# A minibinder on the strands of a Helicobacter endonuclease

The binder covers a patch of β-strands, rich in aromatic and aliphatic side chains, and an adjoining loop. This surface belongs to a type II site-specific deoxyribonuclease from Helicobacter. The binder has 68 residues and three helices.

Target sequence: MLQANYQFKELENSQSFPDFLLFNQELQIWEFLEVKAFQYEKSPAFDIANFESYCDRLLENPKILDIFYLIFAYEMQENGDILIKKIYLHKIYEIAGRSSYYPLKTQVKRGMIYNIRPSGAFKTNKAFVFQNTHEFIQAIYPNKAKNSVL

Starting binder: MSRRARYLAILARFFSRFKPGSVPGFEGYVERLIELARRFQDNPDDEEIIREIFEEVQALINAIRRGR

Co-folded model of the target and the binder:
């Protein structure tokens, strides 16, 4: 007998991330969830999270590393219909990308870092840019990844 | 409008434009979510519709994890 439970992030913090808490009946745990979409034939262009906010939030709550991204890849039809082509479920390290000059692949404006942007590598499920959470943490906290647990 | 209602309205508007397409193993979940999104747009204060949306999202996540 399925009886789903859920919680929204309420307006206690208007800059809250992630947006949803869902009770997973099969795993008996509460999970953080984000929902994203992109056009399947194009490079993914959604915002994963604001970089500074994500980094601040991560220092406060390491469970942010466990956010799952439910991602819908769609195709735009000429008549305006949107067809779902594929559905992905990934953690952040499975969708983030690297940068030569910045900690991650991010939207950058005049040298300032804004939103974390995805790598298209996740579309194959075998070519993730980061192999695990540790590599991801090393990219954003290079001085801390050696000496601490996040 | 509460932040919850605003966020759900954005998601429902987006999902209401979807067609099921060919998503092997997940067509039923997508179809139900699209229908629920349309019902939400018609009755955004109906807590039962909101509950059904999140129950279906959870069911989809579980199905993806099983490899369906």
């Amino acid at each position: 007998m399925l009886q789903a439970n859920y919680q929204f992030k309420e307006l206690e913090n208007s800059q809250s991330f992630p947006d949803f808490l869902l009770f997973n009946q099969e795993l008996q745990i509460w999970e953080f969830l984000e929902v994203k979409a992109f056009q399947y034939e194009k490079s993914p262009a959604f915002d994963i999270a604001n970089f500074e906010s994500y980094c601040d939030r991560l220092l406060e709550n390491p469970k942010i590393l466990d956010i799952f991204y439910l991602i819908f890849a769609y195709e735009m039809q000429e008549n305006g219909d949107i067809l779902i082509k594929k559905i992905y479920l990934h953690k952040i390290y499975e969708i983030a990308g690297r940068s030569s000059y910045y900690p991650l692949k991010t939207q950058v404006k005049r040298g300032m870092i804004y939103n974390i942007r995805p790598s298209g590598a996740f579309k194959t499920n075998k070519a993730f840019v980061f192999q695990n959470t540790h590599e991801f943490i090393q990219a954003i906290y290079p001085n801390k990844a050696k000496n601490s647990v996040l | 409008m509460s932040r919850r209602a605003r966020y759900l309205a954005i998601l429902a508007r987006f999902f209401s434009r979807f067609k099921p397409g060919s998503v092997p193993g997940f067509e039923g979940y997508v179809e139900r979510l699209i229908e629920l999104a349309r019902r939400f747009q018609d009755n955004p204060d109906d807590e039962e519709i909101i509950r059904e949306i999140f129950e279906e999202v959870q069911a989809l996540i579980n199905a993806i994890r099983r490899g369906r």

At the start, binder helix 1 lies across target F8, F20, F72 and Y74. The loop after it follows the target strand carrying I82 and I84, while helix 3 covers target L33, L70, I87 and L89. All structures and effects on binding here come from a model's assessment of the interface, with nothing measured. Each variant is built on the incumbent, the best design so far, and compared with it. Replacements always refer to the binder.

## The contact faces of helices 1 and 3

The variant R3->K/L60->E is predicted to weaken binding greatly, and the model cannot place it reliably. In the starting design, R3 touches target L11 and hydrogen-bonds to the backbone of target S14, while L60 sits against target L70, F72 and I87. Lysine keeps the charge at position 3, whereas glutamate brings a charge into hydrophobic surroundings. The glutamate is the likelier culprit, though the pair cannot separate the two effects.

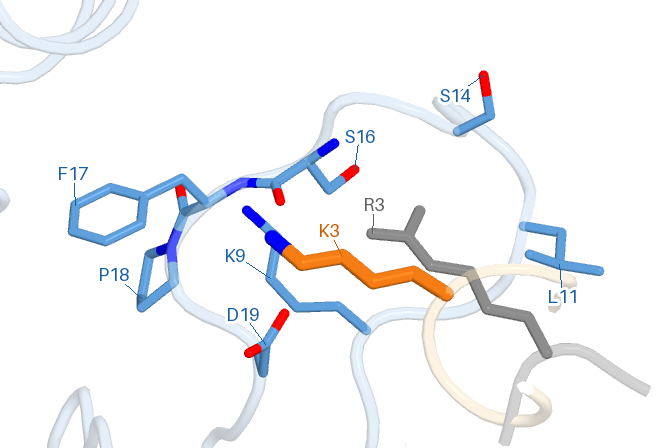
R3->K near target L11 and S14, with the variant laid onto the earlier pose; the old side chain is gray, the new one orange and target residues blue. Throughout, dashed lines are the polar contacts of just the one model drawn; a bond that most other predictions lack is treated as absent in the text.

With F18->I/I61->F, the modelled interaction gets stronger. In the binder loop, I18 keeps phenylalanine's contacts with target I82 and I84 but lets go of Y74. On helix 3, F61 retains target L33 and L89 and also reaches L22 and F68, suggesting that a broad ring fills this hydrophobic patch better. The whole binder shifts as well: I10 meets target S16 and F17, L11 gains target F17, and I50 and L60 leave target Y6 and L70, respectively. Neither replacement can take sole credit, and both pass into the new incumbent.

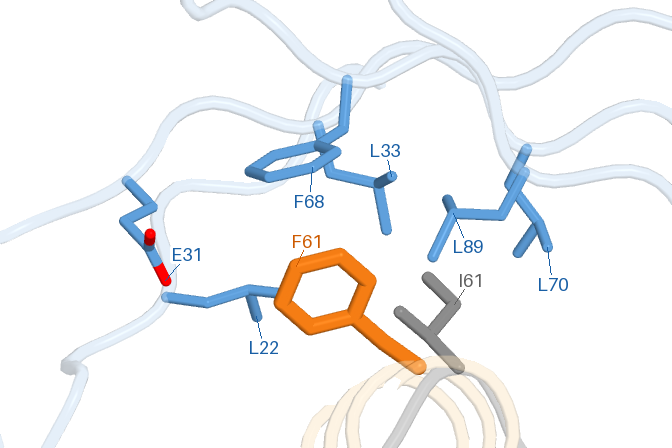
I61->F among target L22, L33, F68 and L89.

## Along helix 1

R13->M is expected to reduce affinity. Neither side chain holds a steady contact with the target, and the only recorded loss is between binder I10 and target S16. The contacts offer little explanation, so any effect is probably indirect.

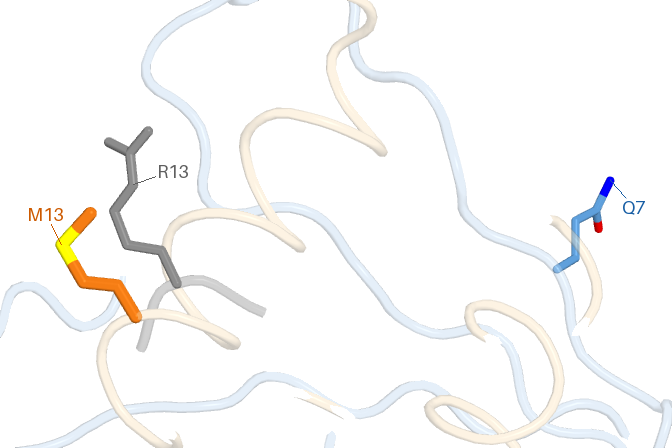
R13->M with target Q7.

L11->F is predicted to be neutral. Leucine touches target F17, P18 and F20; phenylalanine keeps P18 and F20 but loses F17, while binder Y7 picks up target K9. The site appears to accept either hydrophobic side chain, and the incumbent keeps its leucine.

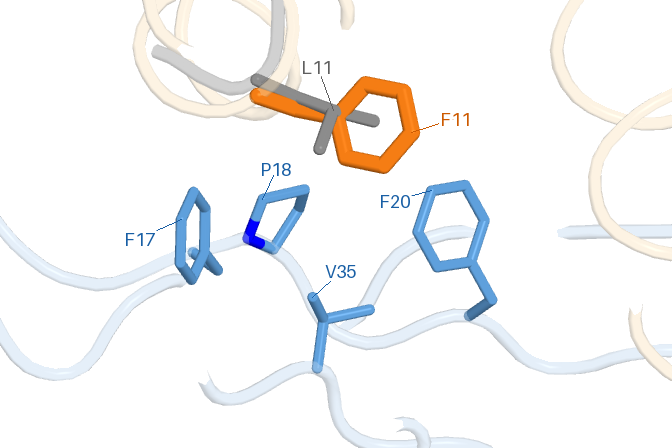
L11->F beside target F17, P18 and F20.

## The binder loop and its hydrophobic neighbours

I18->N/V57->S comes out far behind in the prediction, with no dependable binding arrangement. The incumbent rests I18 on target I82 and I84, and V57 of helix 3 on target F20. Both replacements put polar groups against surfaces that offer them little hydrogen bonding. Either or both could be responsible.

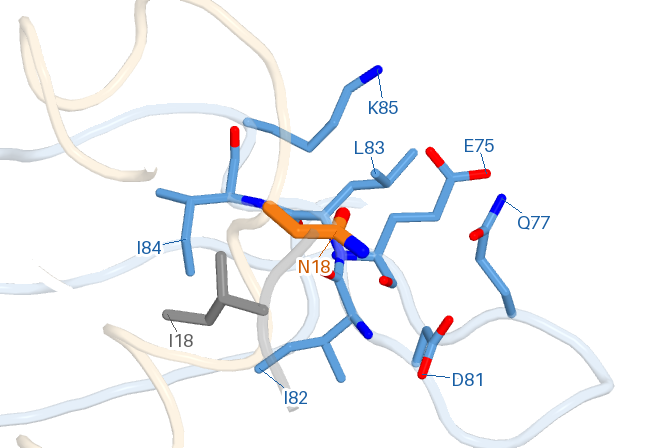
I18->N near target I82 and I84, with the variant laid onto the earlier pose.

For S22->Y, the modelled interaction gets much weaker. Serine touches target L83 and hydrogen-bonds to the backbone of target I84. Tyrosine keeps the L83 contact but loses the bond, plausibly because its hydroxyl sits too far from its own backbone. Binder I10 also loses target F17, and a new salt bridge from binder K19 to target D81 does not make up the difference.

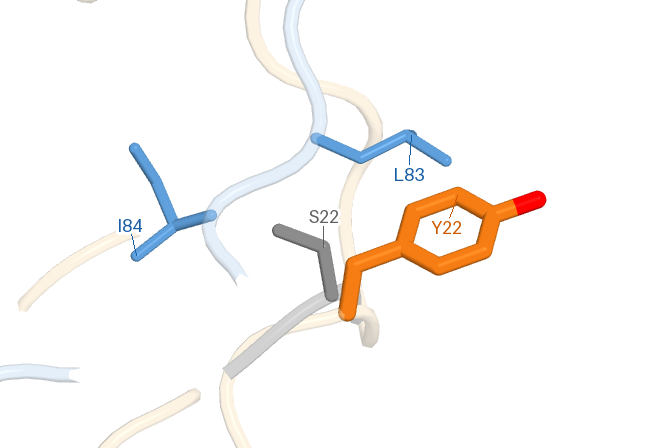
S22->Y beside target L83 and I84.

K19->Q/I64->Q is predicted to be strongly deleterious, and its position on the target is uncertain. In the incumbent, K19 touches target L83 and forms a backbone-to-backbone hydrogen bond with target I82, while I64 of helix 3 covers target L89. Glutamine could still make that backbone bond, but it removes a positive charge near target D81 and is a polar substitute for isoleucine. The two costs cannot be told apart.

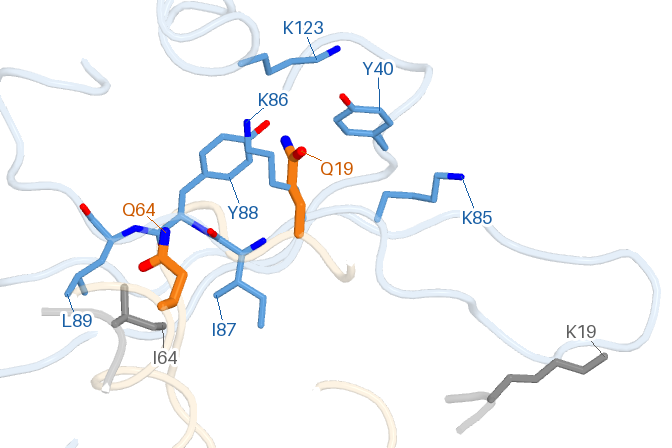
K19->Q/I64->Q with target I87 and L89 among the residues drawn, and the variant laid onto the earlier pose.

## Helix 1 against the target's loop and aromatic patch

L11->V/F14->L is expected to reduce affinity sharply, leaving no trustworthy model of the complex. L11 normally meets target F17, P18 and F20, and F14 nestles among target F17, A37, F72, Y74, I82 and I84. Both new side chains are hydrophobic but smaller, which suggests that filling the space matters at one or both positions.

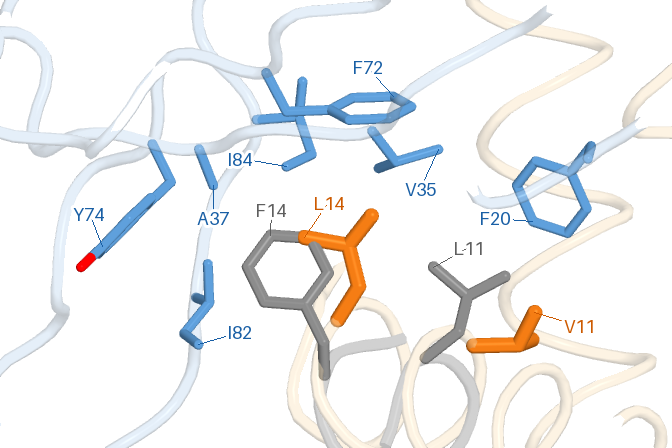
L11->V/F14->L near target F20, F72, Y74 and I82.

Y7->T is predicted to strengthen binding. Tyrosine touches only target P18, whereas threonine lies against target S16, F17 and P18. The smaller side chain may let helix 1 settle more closely against this loop. Binder L11 gives up target F20 and binder S22 gives up target L83, but the balance is favorable. T7 joins I18 and F61 in the incumbent.

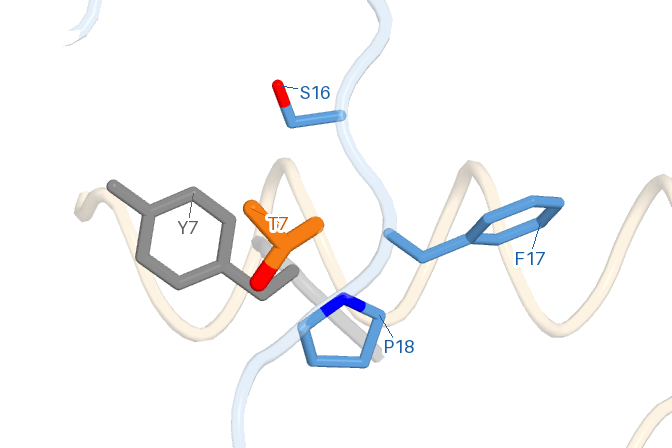
Y7->T against target S16, F17 and P18.

## The loop, helix 2 and the end of helix 1

V23->N is predicted to weaken binding considerably. This loop valine bridges target I84 and I87, but asparagine touches only I84. Binder S22 also loses its hydrogen bond to the target I84 backbone, binder I64 leaves target I87, and binder T7 leaves target F17. A polar amide seems poorly suited to lying between the isoleucines.

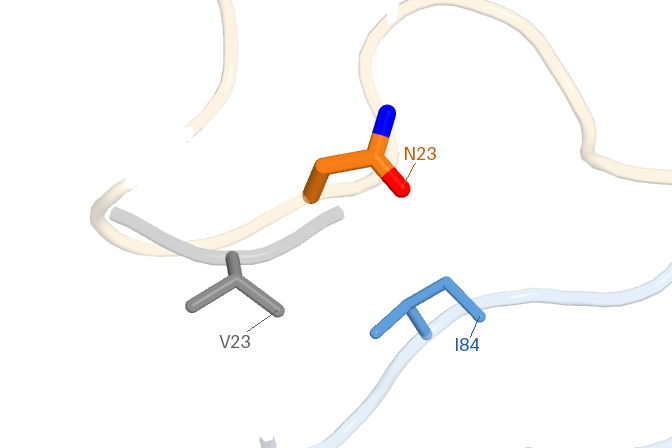
V23->N beside target I84, with the old binder laid onto the new pose.

I34->F comes out far behind in the prediction, and the model finds no convincing placement for it. I34 lies in helix 2 and has no steady target contact, so the interface does not explain the result directly. The larger ring may disturb the packing of the binder's own helices.

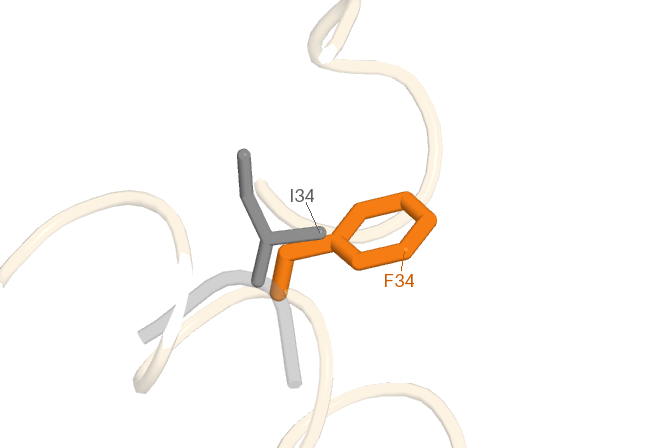
I34->F, with no target residue close enough to be drawn.

With F15->R, the modelled interaction gets far weaker and the docking becomes unreliable. F15, on helix 1, meets the ring of target F72. Arginine replaces that aromatic contact with a flexible, charged side chain that is probably costly to bury. A residue with a short list of target partners can still matter greatly.

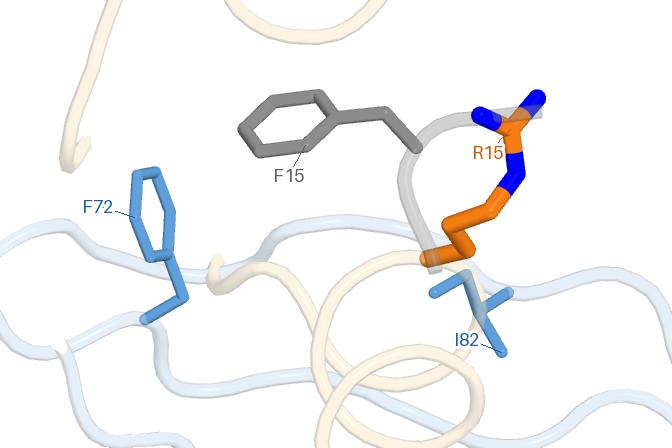
F15->R near target F72 and I82, with the variant laid onto the earlier pose.

## Polar contacts along the target strands

K19->E is expected to reduce affinity substantially. The backbone hydrogen bond to target I82 survives, but where lysine lay against target D81, glutamate now places a like charge. Repulsion is the natural inference. Farther away, binder I10 loses target Q15 and S16, and binder L60 loses target F72, although binder L11 regains target F20.

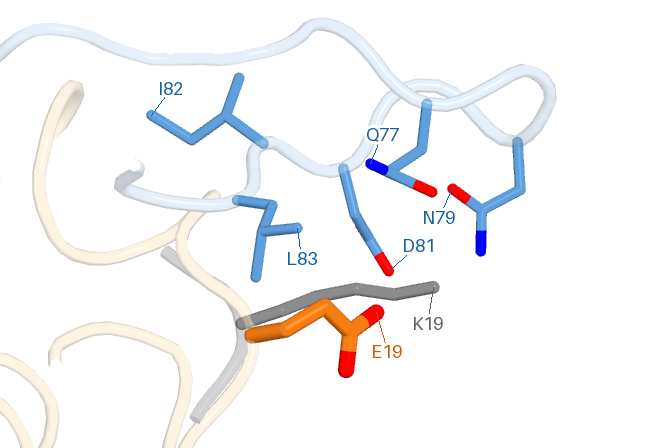
K19->E near target D81, I82 and L83.

Q58->F is predicted to be highly deleterious. On helix 3, glutamine touches target L22 and hydrogen-bonds to the backbone of target F23. Phenylalanine keeps the L22 contact but cannot make the bond. The binder shifts, bringing R4 and F54 onto target F8, while T7, I10 and R65 lose target F17, S16 and L89, respectively. The hydrogen bond may help hold the binder in register.

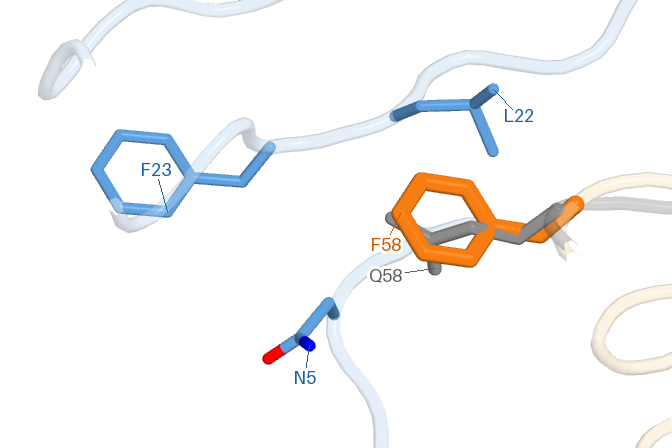
Q58->F beside target L22 and F23.

## Helix 1 and the loop on the hydrophobic face

F14->H/F15->R is predicted to weaken binding severely, and no reliable complex emerges. These neighbouring phenylalanines share target F72, and F14 also reaches target F17, A37, Y74, I82 and I84. Histidine keeps a ring but is smaller and more polar. Since F15->R alone carries a large predicted penalty, histidine's contribution is unknown.

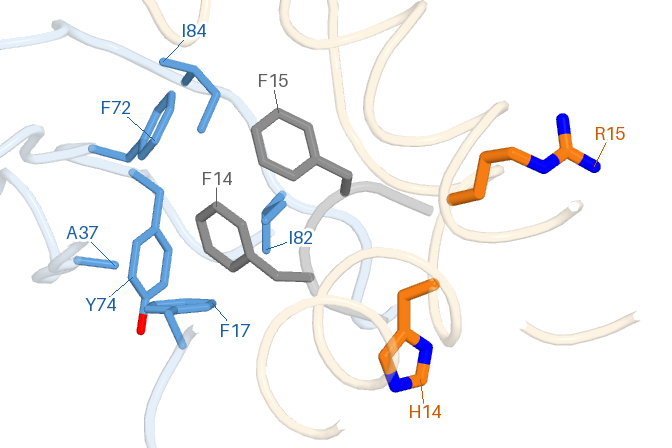
F14->H/F15->R near target F72, Y74 and I82, with the variant laid onto the earlier pose.

A5->Y/V23->N comes out well behind in the prediction. Position 5, on helix 1, has no steady target contact with either side chain. N23 again keeps target I84 and loses I87, while binder I10 and R65 lose target S16 and L89. This time binder S22 keeps its hydrogen bond, so the lost hold on target I87 is the more consistent explanation for asparagine's cost. Tyrosine provides no evident rescue.

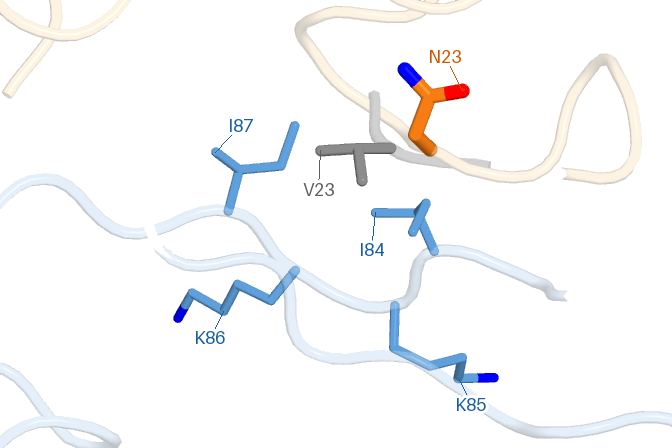
V23->N near target I84 and I87.

For L11->Y, the modelled interaction gets much weaker. Leucine rests on target F17 and P18. Tyrosine instead touches target D19, F20 and V35, hydrogen-bonding to D19 and the V35 backbone. Meanwhile, binder T7 loses target F17 and P18, and binder I10 loses target Q15. Because phenylalanine was neutral here in the earlier incumbent, ring size alone is an unlikely cause. Accommodating the hydroxyl may draw helix 1 away from the target loop, at a cost the new bonds do not repay.

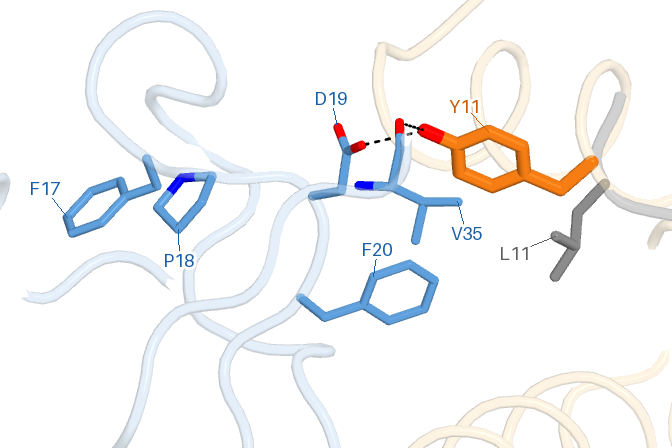
L11->Y among target F17, P18, D19, F20 and V35.

F14->H/V23->N is expected to reduce affinity greatly, and the model cannot settle on how it docks. The pair makes both the F14 site, around target F72, Y74 and I82, and the V23 site, on target I84 and I87, more polar. V23->N is already unfavorable alone, so histidine's effect remains unresolved.

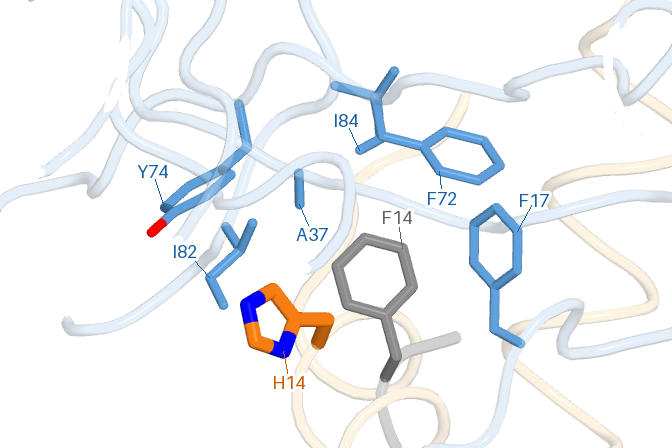
F14->H among target F17, F72, Y74, I82 and I84.

## What the target surface favors

The best design carries Y7->T/F18->I/I61->F. It comes out far ahead of the start in the prediction, and its interface is modelled with confidence.

Final binder: MSRRARTLAILARFFSRIKPGSVPGFEGYVERLIELARRFQDNPDDEEIIREIFEEVQALFNAIRRGR

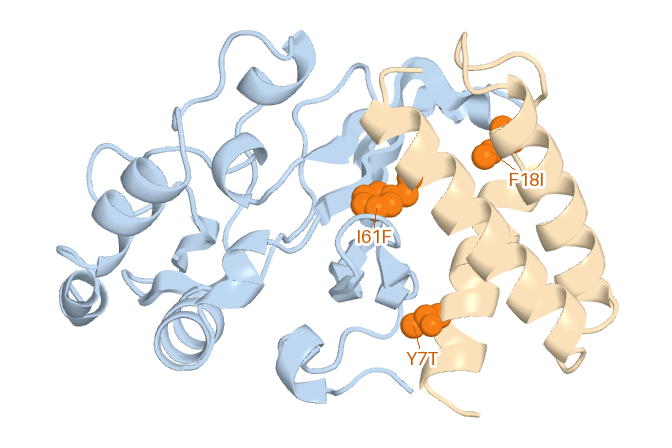
The whole final complex, with the target pale blue, the binder pale orange and side chains that differ from the start as orange spheres.

The predictions favor a continuous hydrophobic face. Binder F14 and F15 cover the patch around target F72, I18 and V23 follow target I82, I84 and I87, and F54, V57, L60, F61 and I64 extend the coverage from target F20 to L89. The evidence is most direct for phenylalanine at binder position 15 and valine at 23; positions 14, 18, 57, 60, 61 and 64 change only in pairs. Against the target loop, the model prefers compact threonine to tyrosine at binder position 7, and accepts leucine or phenylalanine at 11.

Around this face, the predictions favor well-placed polar groups: binder S22 and Q58 bonding to the target backbone, and lysine at 19 beside target D81. Binder R65 keeps its salt bridge to target E31, though it is never varied. The model disfavors polar or charged side chains on the hydrophobic face, an acid beside target D81, tyrosine at binder position 11, and aromatic rings in place of the backbone-bonding side chains. It also favors keeping binder R13 and I34, although neither steadily touches the target.